Supplementary Note: Sequential Substitutions in a 64-Residue Minibinder Against Ferrous Iron Transport Protein A

The target was ferrous iron transport protein A from Bacillota bacterium. All effects on binding described here were computed by modelling; none was measured in the laboratory.

Target sequence: MAGRSYKTEKVVSLAALSPWEKGIILRLPEDWLLVRRLAACGLLPGVEVVVQRRQPAYIIQAGAARIALDRRTAAGIMVLTGGEQ

Starting binder sequence, the first parent sequence: MAEFSIEEIVDLLSEEVILSMSRDSLERVYRIFDKYMKKNPRPKKKFRKKFRLIKRLLREMEEQ

Co-folded model of the target and the binder:
């Protein structure tokens, strides 16, 4: 009877993740220059990220890298979250 | 809060993205595709192709 909770998969903004929540990047903002900078930091579609902190800046863990994003940039990144975690 | 359907989520996962995913991420995505396939007896060819790719990648990673 005891089972792990299953959370519905959903797509949310990276800015909406709580600390220590995980997500898979599905889409980056449409600004090509911003995309290039995010990609150079290792933030690409398919990469799993963890939000470590939301204030004063979003601190994102992606593999071994920690990246600081402002709220506007984080809000423009769509991530898949949920499921069995 | 925008909620995406399973079909929309599957559509956002391009083959290029799938090829770049870690094992853990592929396992999560596999479950999403599996739900979609079970609910759709006649899935679009592009989604069937993506699901086959996901399964192949997971199998290959298991062998390493």
């Amino acid at each position: 009877m005891a089972g792990r909770s299953y959370k519905t998969e959903k797509v949310v903004s990276l800015a909406a993740l709580s600390p220590w929540e995980k997500g898979i990047i599905l889409r980056l903002p449409e600004d090509w220059l911003l995309v290039r900078r995010l990609a150079a930091c290792g933030l690409l579609p398919g990469v799993e990220v963890v939000v470590q902190r939301r204030q004063p800046a979003y601190i994102i863990q992606a593999g071994a890298a920690r990246i600081a994003l402002d709220r506007r940039t984080a809000a423009g990144i769509m991530v898949l979250t949920g499921g069995e975690q | 809060m925008a909620e995406f359907s399973i079909e929309e989520i599957v559509d956002l996962l391009s083959e290029e993205v799938i090829l770049s995913m870690s094992r853990d991420s592929l396992e999560r995505v596999y479950r999403i595709f599996d739900k979609y396939m079970k609910k759709n007896p006649r899935p679009k060819k592009k989604f069937r192709k993506k699901f086959r790719l996901i399964k192949r990648l997971l199998r290959e990673m298991e062998e390493q």

Trial 1. The substitutions were I9W, in the first helix of the binder, and V17M, in its second. The model could not place the parent sequence on the target reliably, so no contacts can be assigned to I9 or V17. The I9W/V17M variant was likely a poorer binder than the parent sequence, which was retained. W9 and M17 had no dependable placement either. Both substitutions add bulk, but without trustworthy contacts the cause of the predicted loss remains open, as does the share of each.

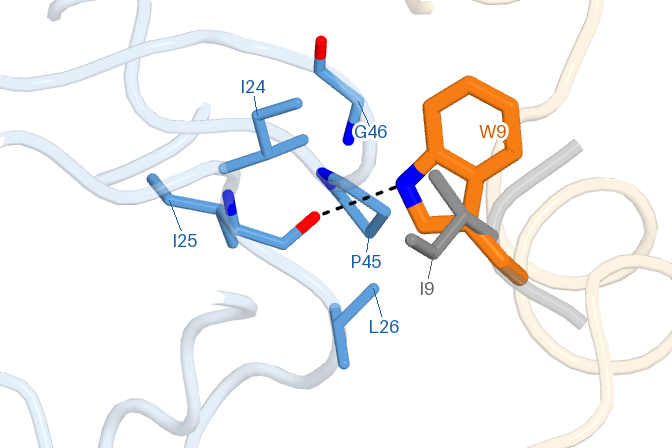
Close-up of I9W in the binder, with the old side chain in gray, the new one in orange and target residues I24, I25, L26, P45 and G46 in blue. Dashes in these pictures mark polar contacts in a single prediction; only those that persist from model to model count as bonds in the text.

Trial 2. L12P, in the first helix, was combined with S20D, in the second. The parent sequence still lacked a reliable pose, so the earlier roles of L12 and S20 were unknown. Binding was evaluated for L12P/S20D, which was predicted to hurt binding, and the parent sequence stayed in place. The variant gave no reliable contacts. Proline fits poorly within a helix, so L12P may have disturbed the fold of the binder, although the contribution of the new negative charge at position 20 cannot be separated.

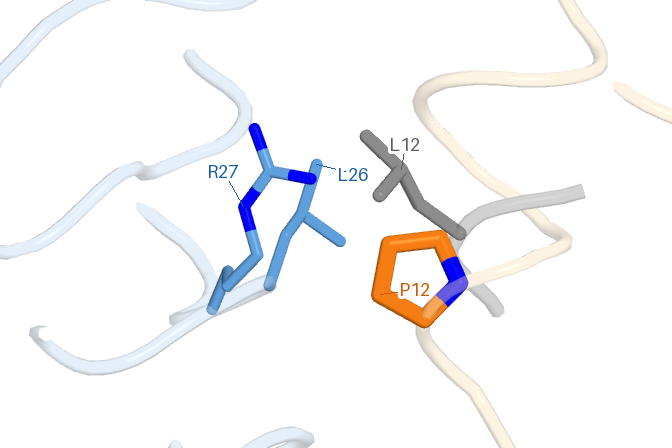
Close-up of L12P in the binder, with target residues L26 and R27.

Trial 3. A single substitution, I32R, replaced a greasy side chain in the third helix with a long, positively charged one. What I32 touched beforehand could not be stated with confidence. The I32R variant was scored, and the predicted verdict was detrimental; the parent sequence was kept. R32 had no reliable contacts. One plausible reading is that this position favors a nonpolar side chain over a charged one, but the model did not show the interface clearly enough to confirm it.

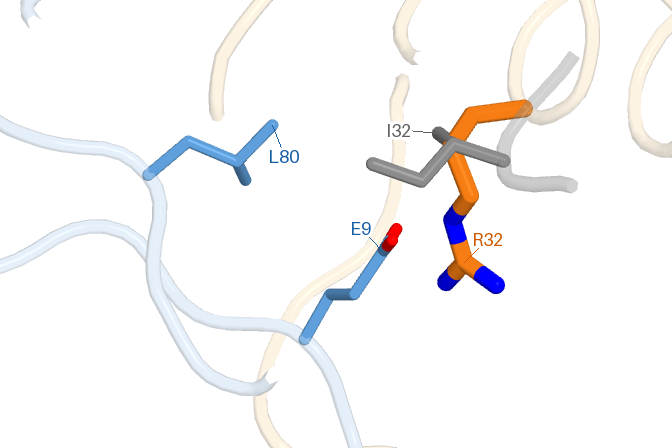
Close-up of I32R in the binder, with target residues E9 and L80.

Trial 4. L19R placed a positive charge in the second helix, while R48E reversed a charge in the fourth. Neither L19 nor R48 had an assignable contact in the parent sequence. From what the model says, L19R/R48E likely had no effect on binding, and the parent sequence was left unchanged. No reliable contacts emerged for R19 or E48. Two sizeable changes in charge with so little predicted consequence would be consistent with positions away from the target, though offsetting effects cannot be excluded.

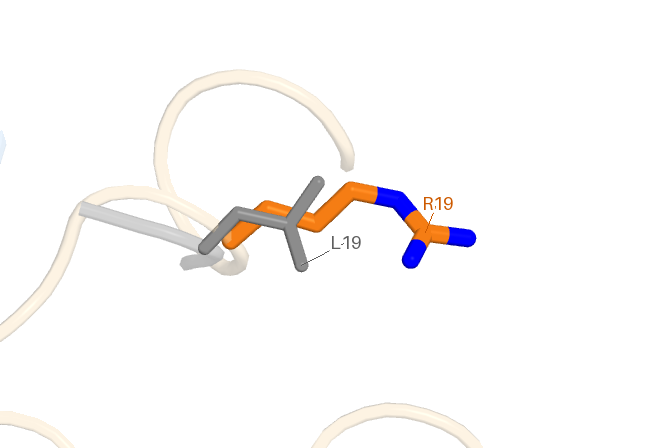
Close-up of L19R in the binder, with no target residue close enough to be drawn.

Trial 5. V17M returned, this time with S20T, so that both substitutions lay in the second helix. The parent residues V17 and S20 still had no reliably modelled partners. The predicted interaction between the target and the V17M/S20T variant was unaffected, and the parent sequence was not replaced. M17 and T20 could not be placed dependably. Methionine is longer than valine, and threonine is only slightly larger than serine; neither change, at least in this pairing, brought a predicted gain.

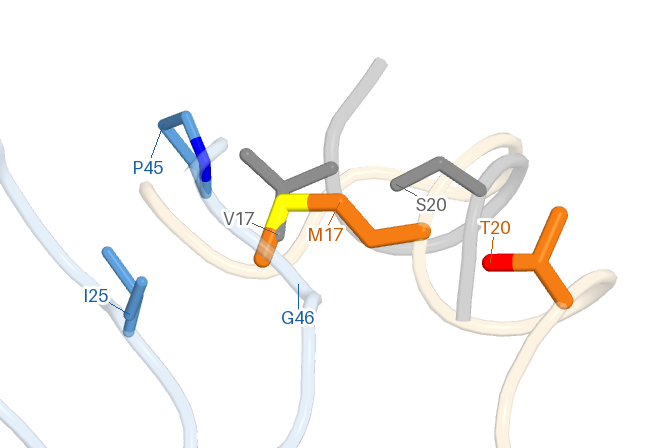
Close-up of V17M and S20T in the binder, with target residues I25, P45 and G46.

Trial 6. V17A shortened the side chain at position 17 of the second helix and was made alone. As before, V17 had no contact that could be assigned with confidence. Modelled in complex with the target, the V17A variant was seemingly a much stronger binder, and it became the new parent sequence. The complex now had a dependable pose, in which A17 lay against P45, in a loop of the target. A small side chain probably lets the helix sit close to this proline, and because V17A was the only change, the predicted gain belongs to it.

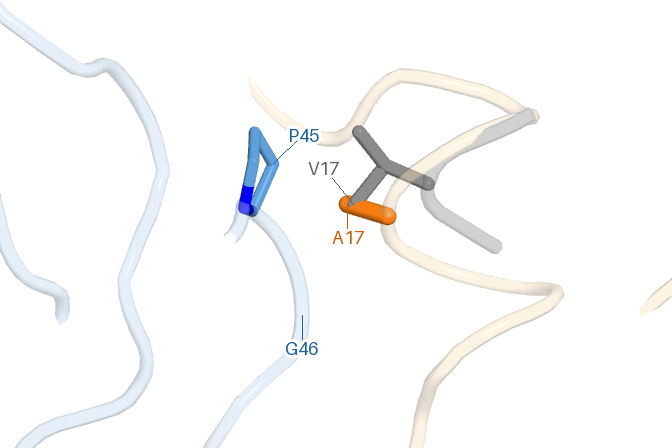
Close-up of V17A in the binder, with target residues P45 and G46.

Trial 7. F4M, in the loop near the start of the binder, was paired with S25T, in the third helix. In the parent sequence, F4 rested against target V11 and S25 against target I24. The F4M/S25T variant was likely a poorer binder than the parent sequence, which was carried forward unchanged. M4 and T25 kept those same neighbors. Elsewhere, binder I9 gained contact with L80 and binder R28 formed a salt bridge with E48, while binder L12 lost V11. Loss of the nonpolar L12–V11 contact may have contributed, but the contacts do not settle the matter.

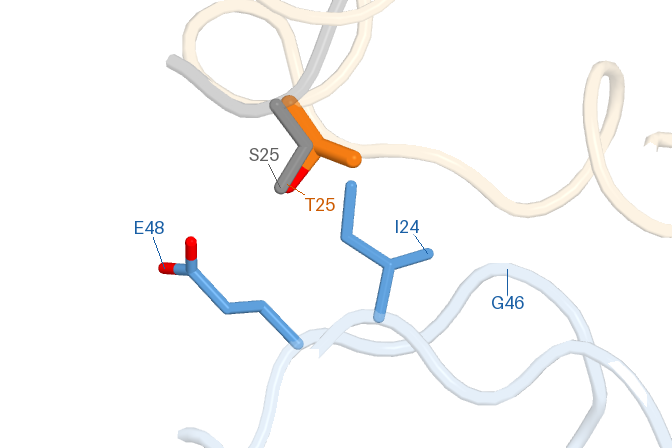
Close-up of S25T in the binder, with target residues I24, G46 and E48.

Trial 8. A2K, in the loop at the start of the binder, was combined with S20N, in the second helix. A2 had no lasting contact with the target, and S20 made only marginal contact with P45 and G46. Binding was evaluated for A2K/S20N, which was predicted to help binding by a large margin, and the pair entered the parent sequence. K2 still had no lasting contact. The side chain of N20 hydrogen-bonded to the backbone of P45 and packed against G46, and binder E16 also came to rest on P45. The polar amide of asparagine plausibly accounts for part of the gain, though A2K was never tested separately.

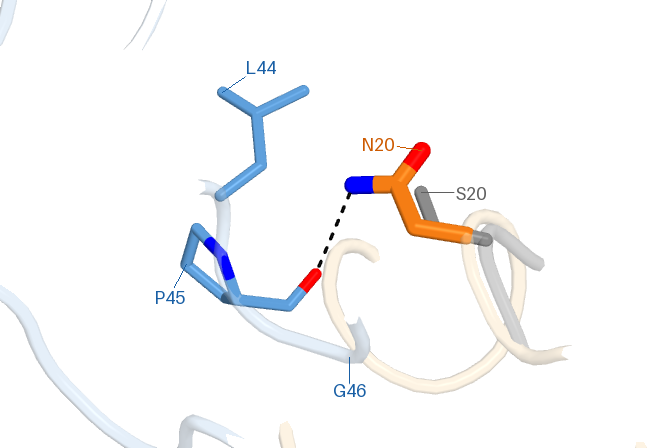
Close-up of S20N in the binder, with target residues L44, P45 and G46.

Trial 9. L19R was tried again in the second helix, now with K50N in the fourth. Neither L19 nor K50 had a lasting contact with the target in the parent sequence. The L19R/K50N variant was scored, and the predicted verdict was detrimental, so both substitutions were dropped. R19 and N50 remained without lasting contacts. Binder I9 gained contact with L80, but binder R28 lost its salt bridge with E9 and its hydrogen bond to the backbone of T81. The loss of these polar contacts offers a likely, indirect reason; how the substitutions caused it is unclear.

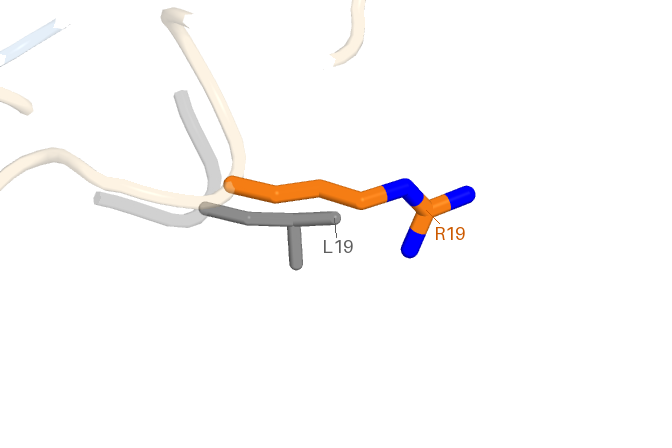
Close-up of L19R in the binder, with no target residue close enough to be drawn.

Trial 10. M37L, a single exchange of one nonpolar side chain for another, was made in the third helix. M37 had no lasting contact with the target. From what the model says, M37L likely diminished binding, and the parent sequence was kept. L37 touched nothing steadily either, but binder L12 lost its packing on target R27 and M78. The effect may therefore have been indirect, through a small shift of the binder, though the contacts do not show how a change at position 37 reached position 12.

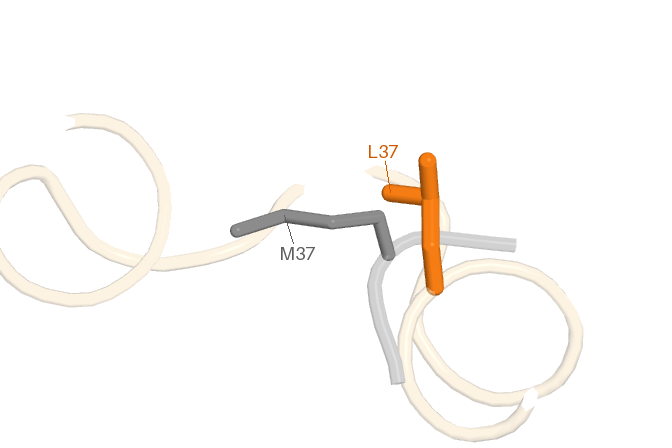
Close-up of M37L in the binder, with no target residue close enough to be drawn.

Trial 11. L13A, in the loop between the first two helices, was combined with S25G, in the third helix. L13 packed on target L26, and S25 on target I24. The predicted interaction between the target and the L13A/S25G variant was unaffected, and the parent sequence was not replaced. A13 and G25 kept only faint contact with those residues, as expected of smaller side chains. Binder L12 also lost M78, and R28 its hydrogen bond to the T81 backbone. New packing of binder I9 on V11, M21 on I24 and I32 on L80 may have offset these losses.

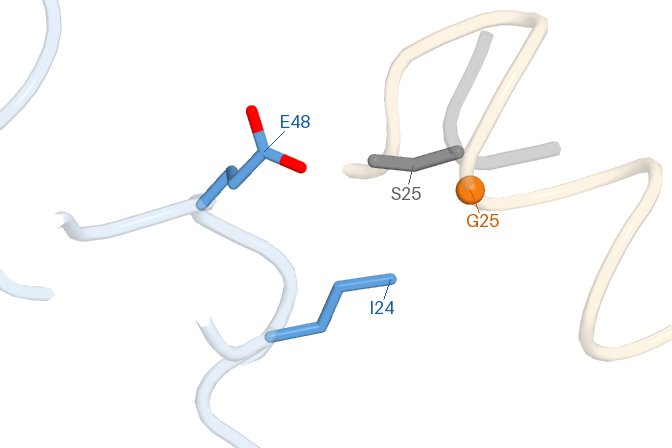
Close-up of S25G in the binder, with target residues I24 and E48.

Trial 12. R28Q and V29N altered neighboring positions in the third helix. R28 formed a salt bridge with target E9, packed on I24 and hydrogen-bonded through its side chain to the backbone of T81 and G82; V29 had only slight contact with I24 and L80. Modelled in complex with the target, the R28Q/V29N variant was seemingly a far weaker binder, and the parent sequence stood. The reliable pose was lost. Glutamine has no charge with which to pair with E9, a likely factor, but V29N may also have contributed.

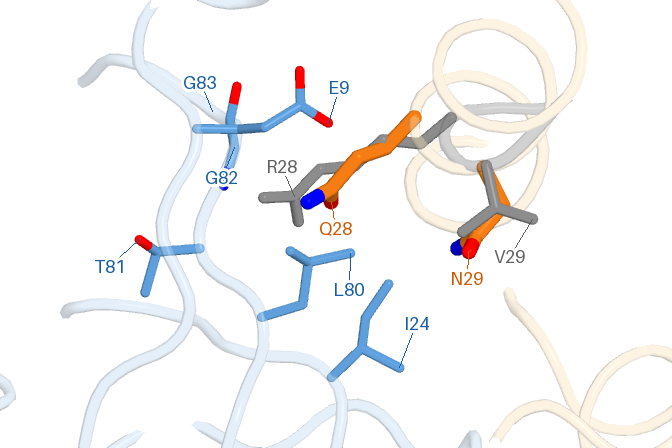
Close-up of R28Q and V29N in the binder, with target residues E9, I24, L80, T81, G82 and G83.

Trial 13. F4R, in the loop near the start, was joined with R28Y, in the third helix. F4 packed on target V11 and M78, while R28 had the contacts with E9, I24, T81 and G82 described in the previous trial. The F4R/R28Y variant was likely a better binder than the parent sequence, and replaced it. R4 kept V11 but not M78. Y28 packed on L80, T81, G82 and G83 and retained side-chain hydrogen bonds to the backbone of T81 and G82. Binder K35 now formed a salt bridge with E9, I9 also packed on E9, and I32 on L80. Tyrosine joins an aromatic ring to a polar hydroxyl, which probably suits this strand end and loop, although the share due to F4R is unknown.

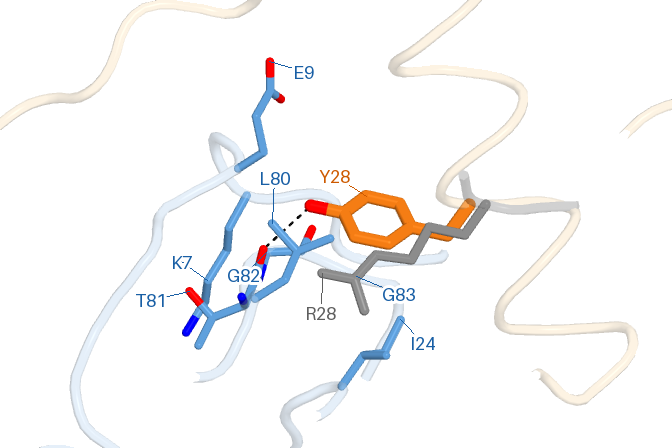
Close-up of R28Y in the binder, with target residues K7, E9, I24, L80, T81, G82 and G83.

Trial 14. I6L, in the first helix, was paired with I32Q, in the third. I6 had only slight contact with target E9, whereas I32 packed on E9 and L80. Binding was evaluated for I6L/I32Q, which was predicted to hurt binding severely, and the parent sequence was retained. Neither L6 nor Q32 could be placed with confidence. Replacing a nonpolar side chain beside L80 with a polar amide is a likely cause, in line with the earlier result for I32R, but I6L was not isolated.

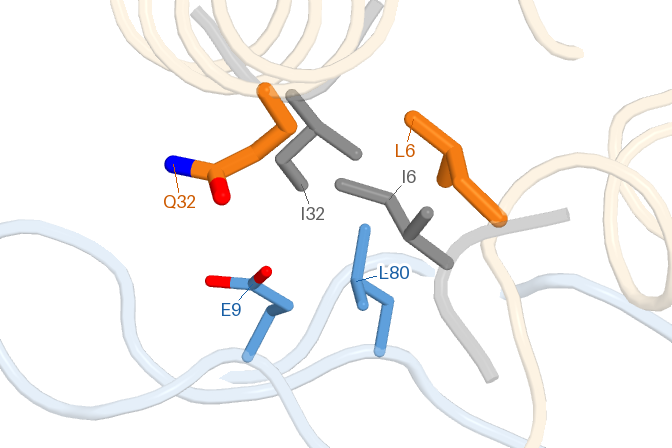
Close-up of I32Q and I6L in the binder, with the variant laid onto the pose of the earlier design and target residues E9 and L80 drawn.

Trial 15. R4Y, in the loop near the start, was combined with Y36F, in the third helix. R4 packed on target V11, and Y36 had no lasting contact with the target. The R4Y/Y36F variant was scored, and the predicted verdict was inconsequential; the parent sequence was left as it was. Y4 still packed on V11, and F36 was as free of contacts as Y36 had been. The preserved contact with V11 probably explains why so large a change in side-chain character at position 4 mattered little.

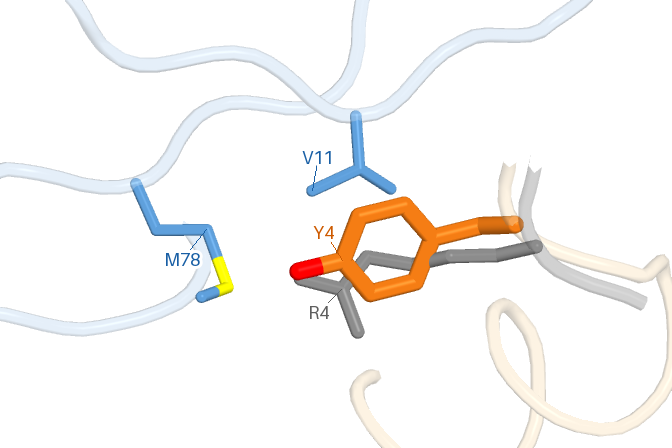
Close-up of R4Y in the binder, with target residues V11 and M78.

Trial 16. A17R, in the second helix, was made together with K35L, in the third. A17 packed on target P45, and K35 formed a salt bridge with target E9. From what the model says, A17R/K35L likely diminished binding greatly, and neither substitution was adopted. No reliable pose remained for R17 or L35. A long, charged side chain probably does not fit where alanine lay close to P45, and leucine cannot form a salt bridge with E9; the two effects cannot be told apart.

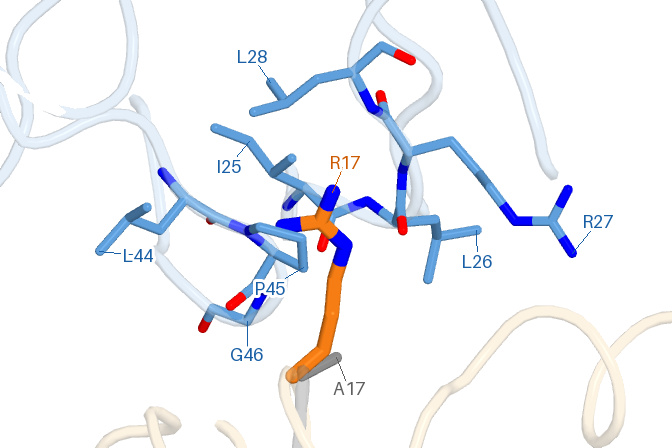
Close-up of A17R in the binder, with the variant laid onto the pose of the earlier design and target residues I25, L26, R27, L28, L44, P45 and G46 drawn.

Trial 17. R4Y was tested once more, now with L58I in the fourth helix. R4 packed on target V11, while L58 had no lasting contact with the target. The predicted interaction between the target and the R4Y/L58I variant was unaffected, and the parent sequence was kept. Y4 again lay against V11, and I58 made no lasting contact. Leucine and isoleucine are alike in size and polarity, so little change would be expected from L58I at a position without target contacts.

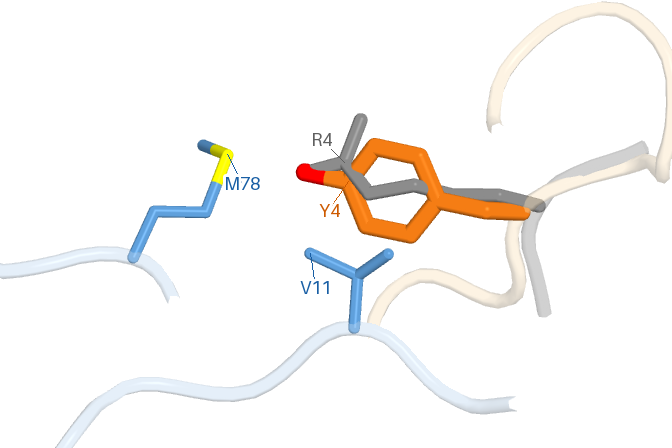
Close-up of R4Y in the binder, with target residues V11 and M78.

Trial 18. A17I, in the second helix, was combined with V29F, in the third. A17 packed on target P45, and V29 had slight contact with target I24 and L80. Modelled in complex with the target, the A17I/V29F variant was seemingly a far weaker binder, and the parent sequence was retained. I17 and F29 had no reliable placement. Both substitutions enlarge the side chain, and crowding is a likely cause, at P45, near I24 and L80, or at both sites.

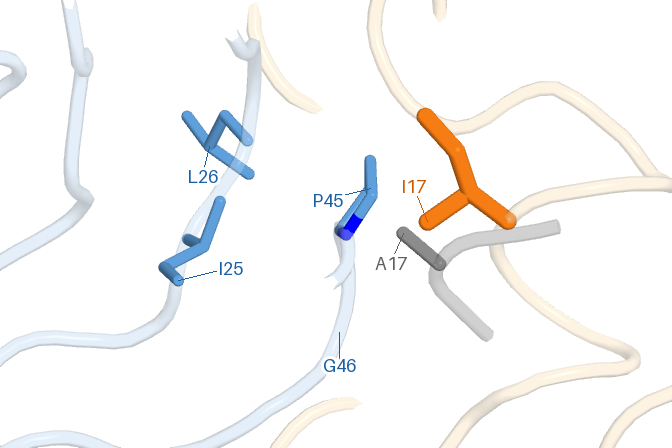
Close-up of A17I in the binder, with target residues I25, L26, P45 and G46.

The best design overall was the variant from trial 13, which carried A2K, F4R, V17A, S20N and R28Y relative to the starting sequence. It was predicted to bind far better than that sequence, with a confidently modelled interface.

Final binder sequence: MKERSIEEIVDLLSEEAILNMSRDSLEYVYRIFDKYMKKNPRPKKKFRKKFRLIKRLLREMEEQ

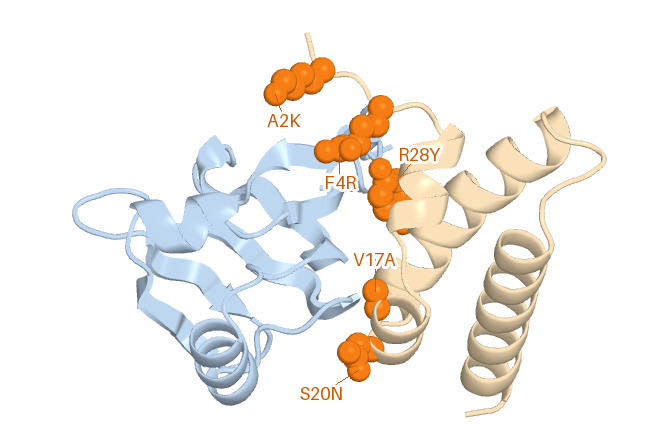
The whole final complex, with the target in pale blue, the binder in pale orange and the side chains that differ from the start shown as orange spheres.

What this target wants from a binder, according to the predictions, is first a close fit at the loop containing P45. Binder position 17 favors alanine: V17A alone brought a large predicted gain, whereas arginine and isoleucine there each appeared in variants that fared far worse, albeit with partners. Asparagine at position 20 suits the same loop, hydrogen-bonding to the P45 backbone, although its gain came together with A2K.

The second need is a side chain at position 28 that reaches T81 and G82. Tyrosine is favored, with arginine a workable alternative; the glutamine variant lost its pose, though V29N accompanied it. Nearby, position 32 should stay nonpolar to pack on L80, since arginine alone and glutamine in a pair both fared worse. A lysine at position 35 can pair with the negative charge of E9, though its value was tested only alongside A17R.

Nonpolar packing by L12 on V11, L26 and M78 completes the modelled interface, and proline is best avoided there. Position 4 is more tolerant, with arginine and tyrosine predicted to serve equally well against V11. Finally, distance from the target is no guarantee of safety: M37L was predicted to weaken binding without touching the target at all.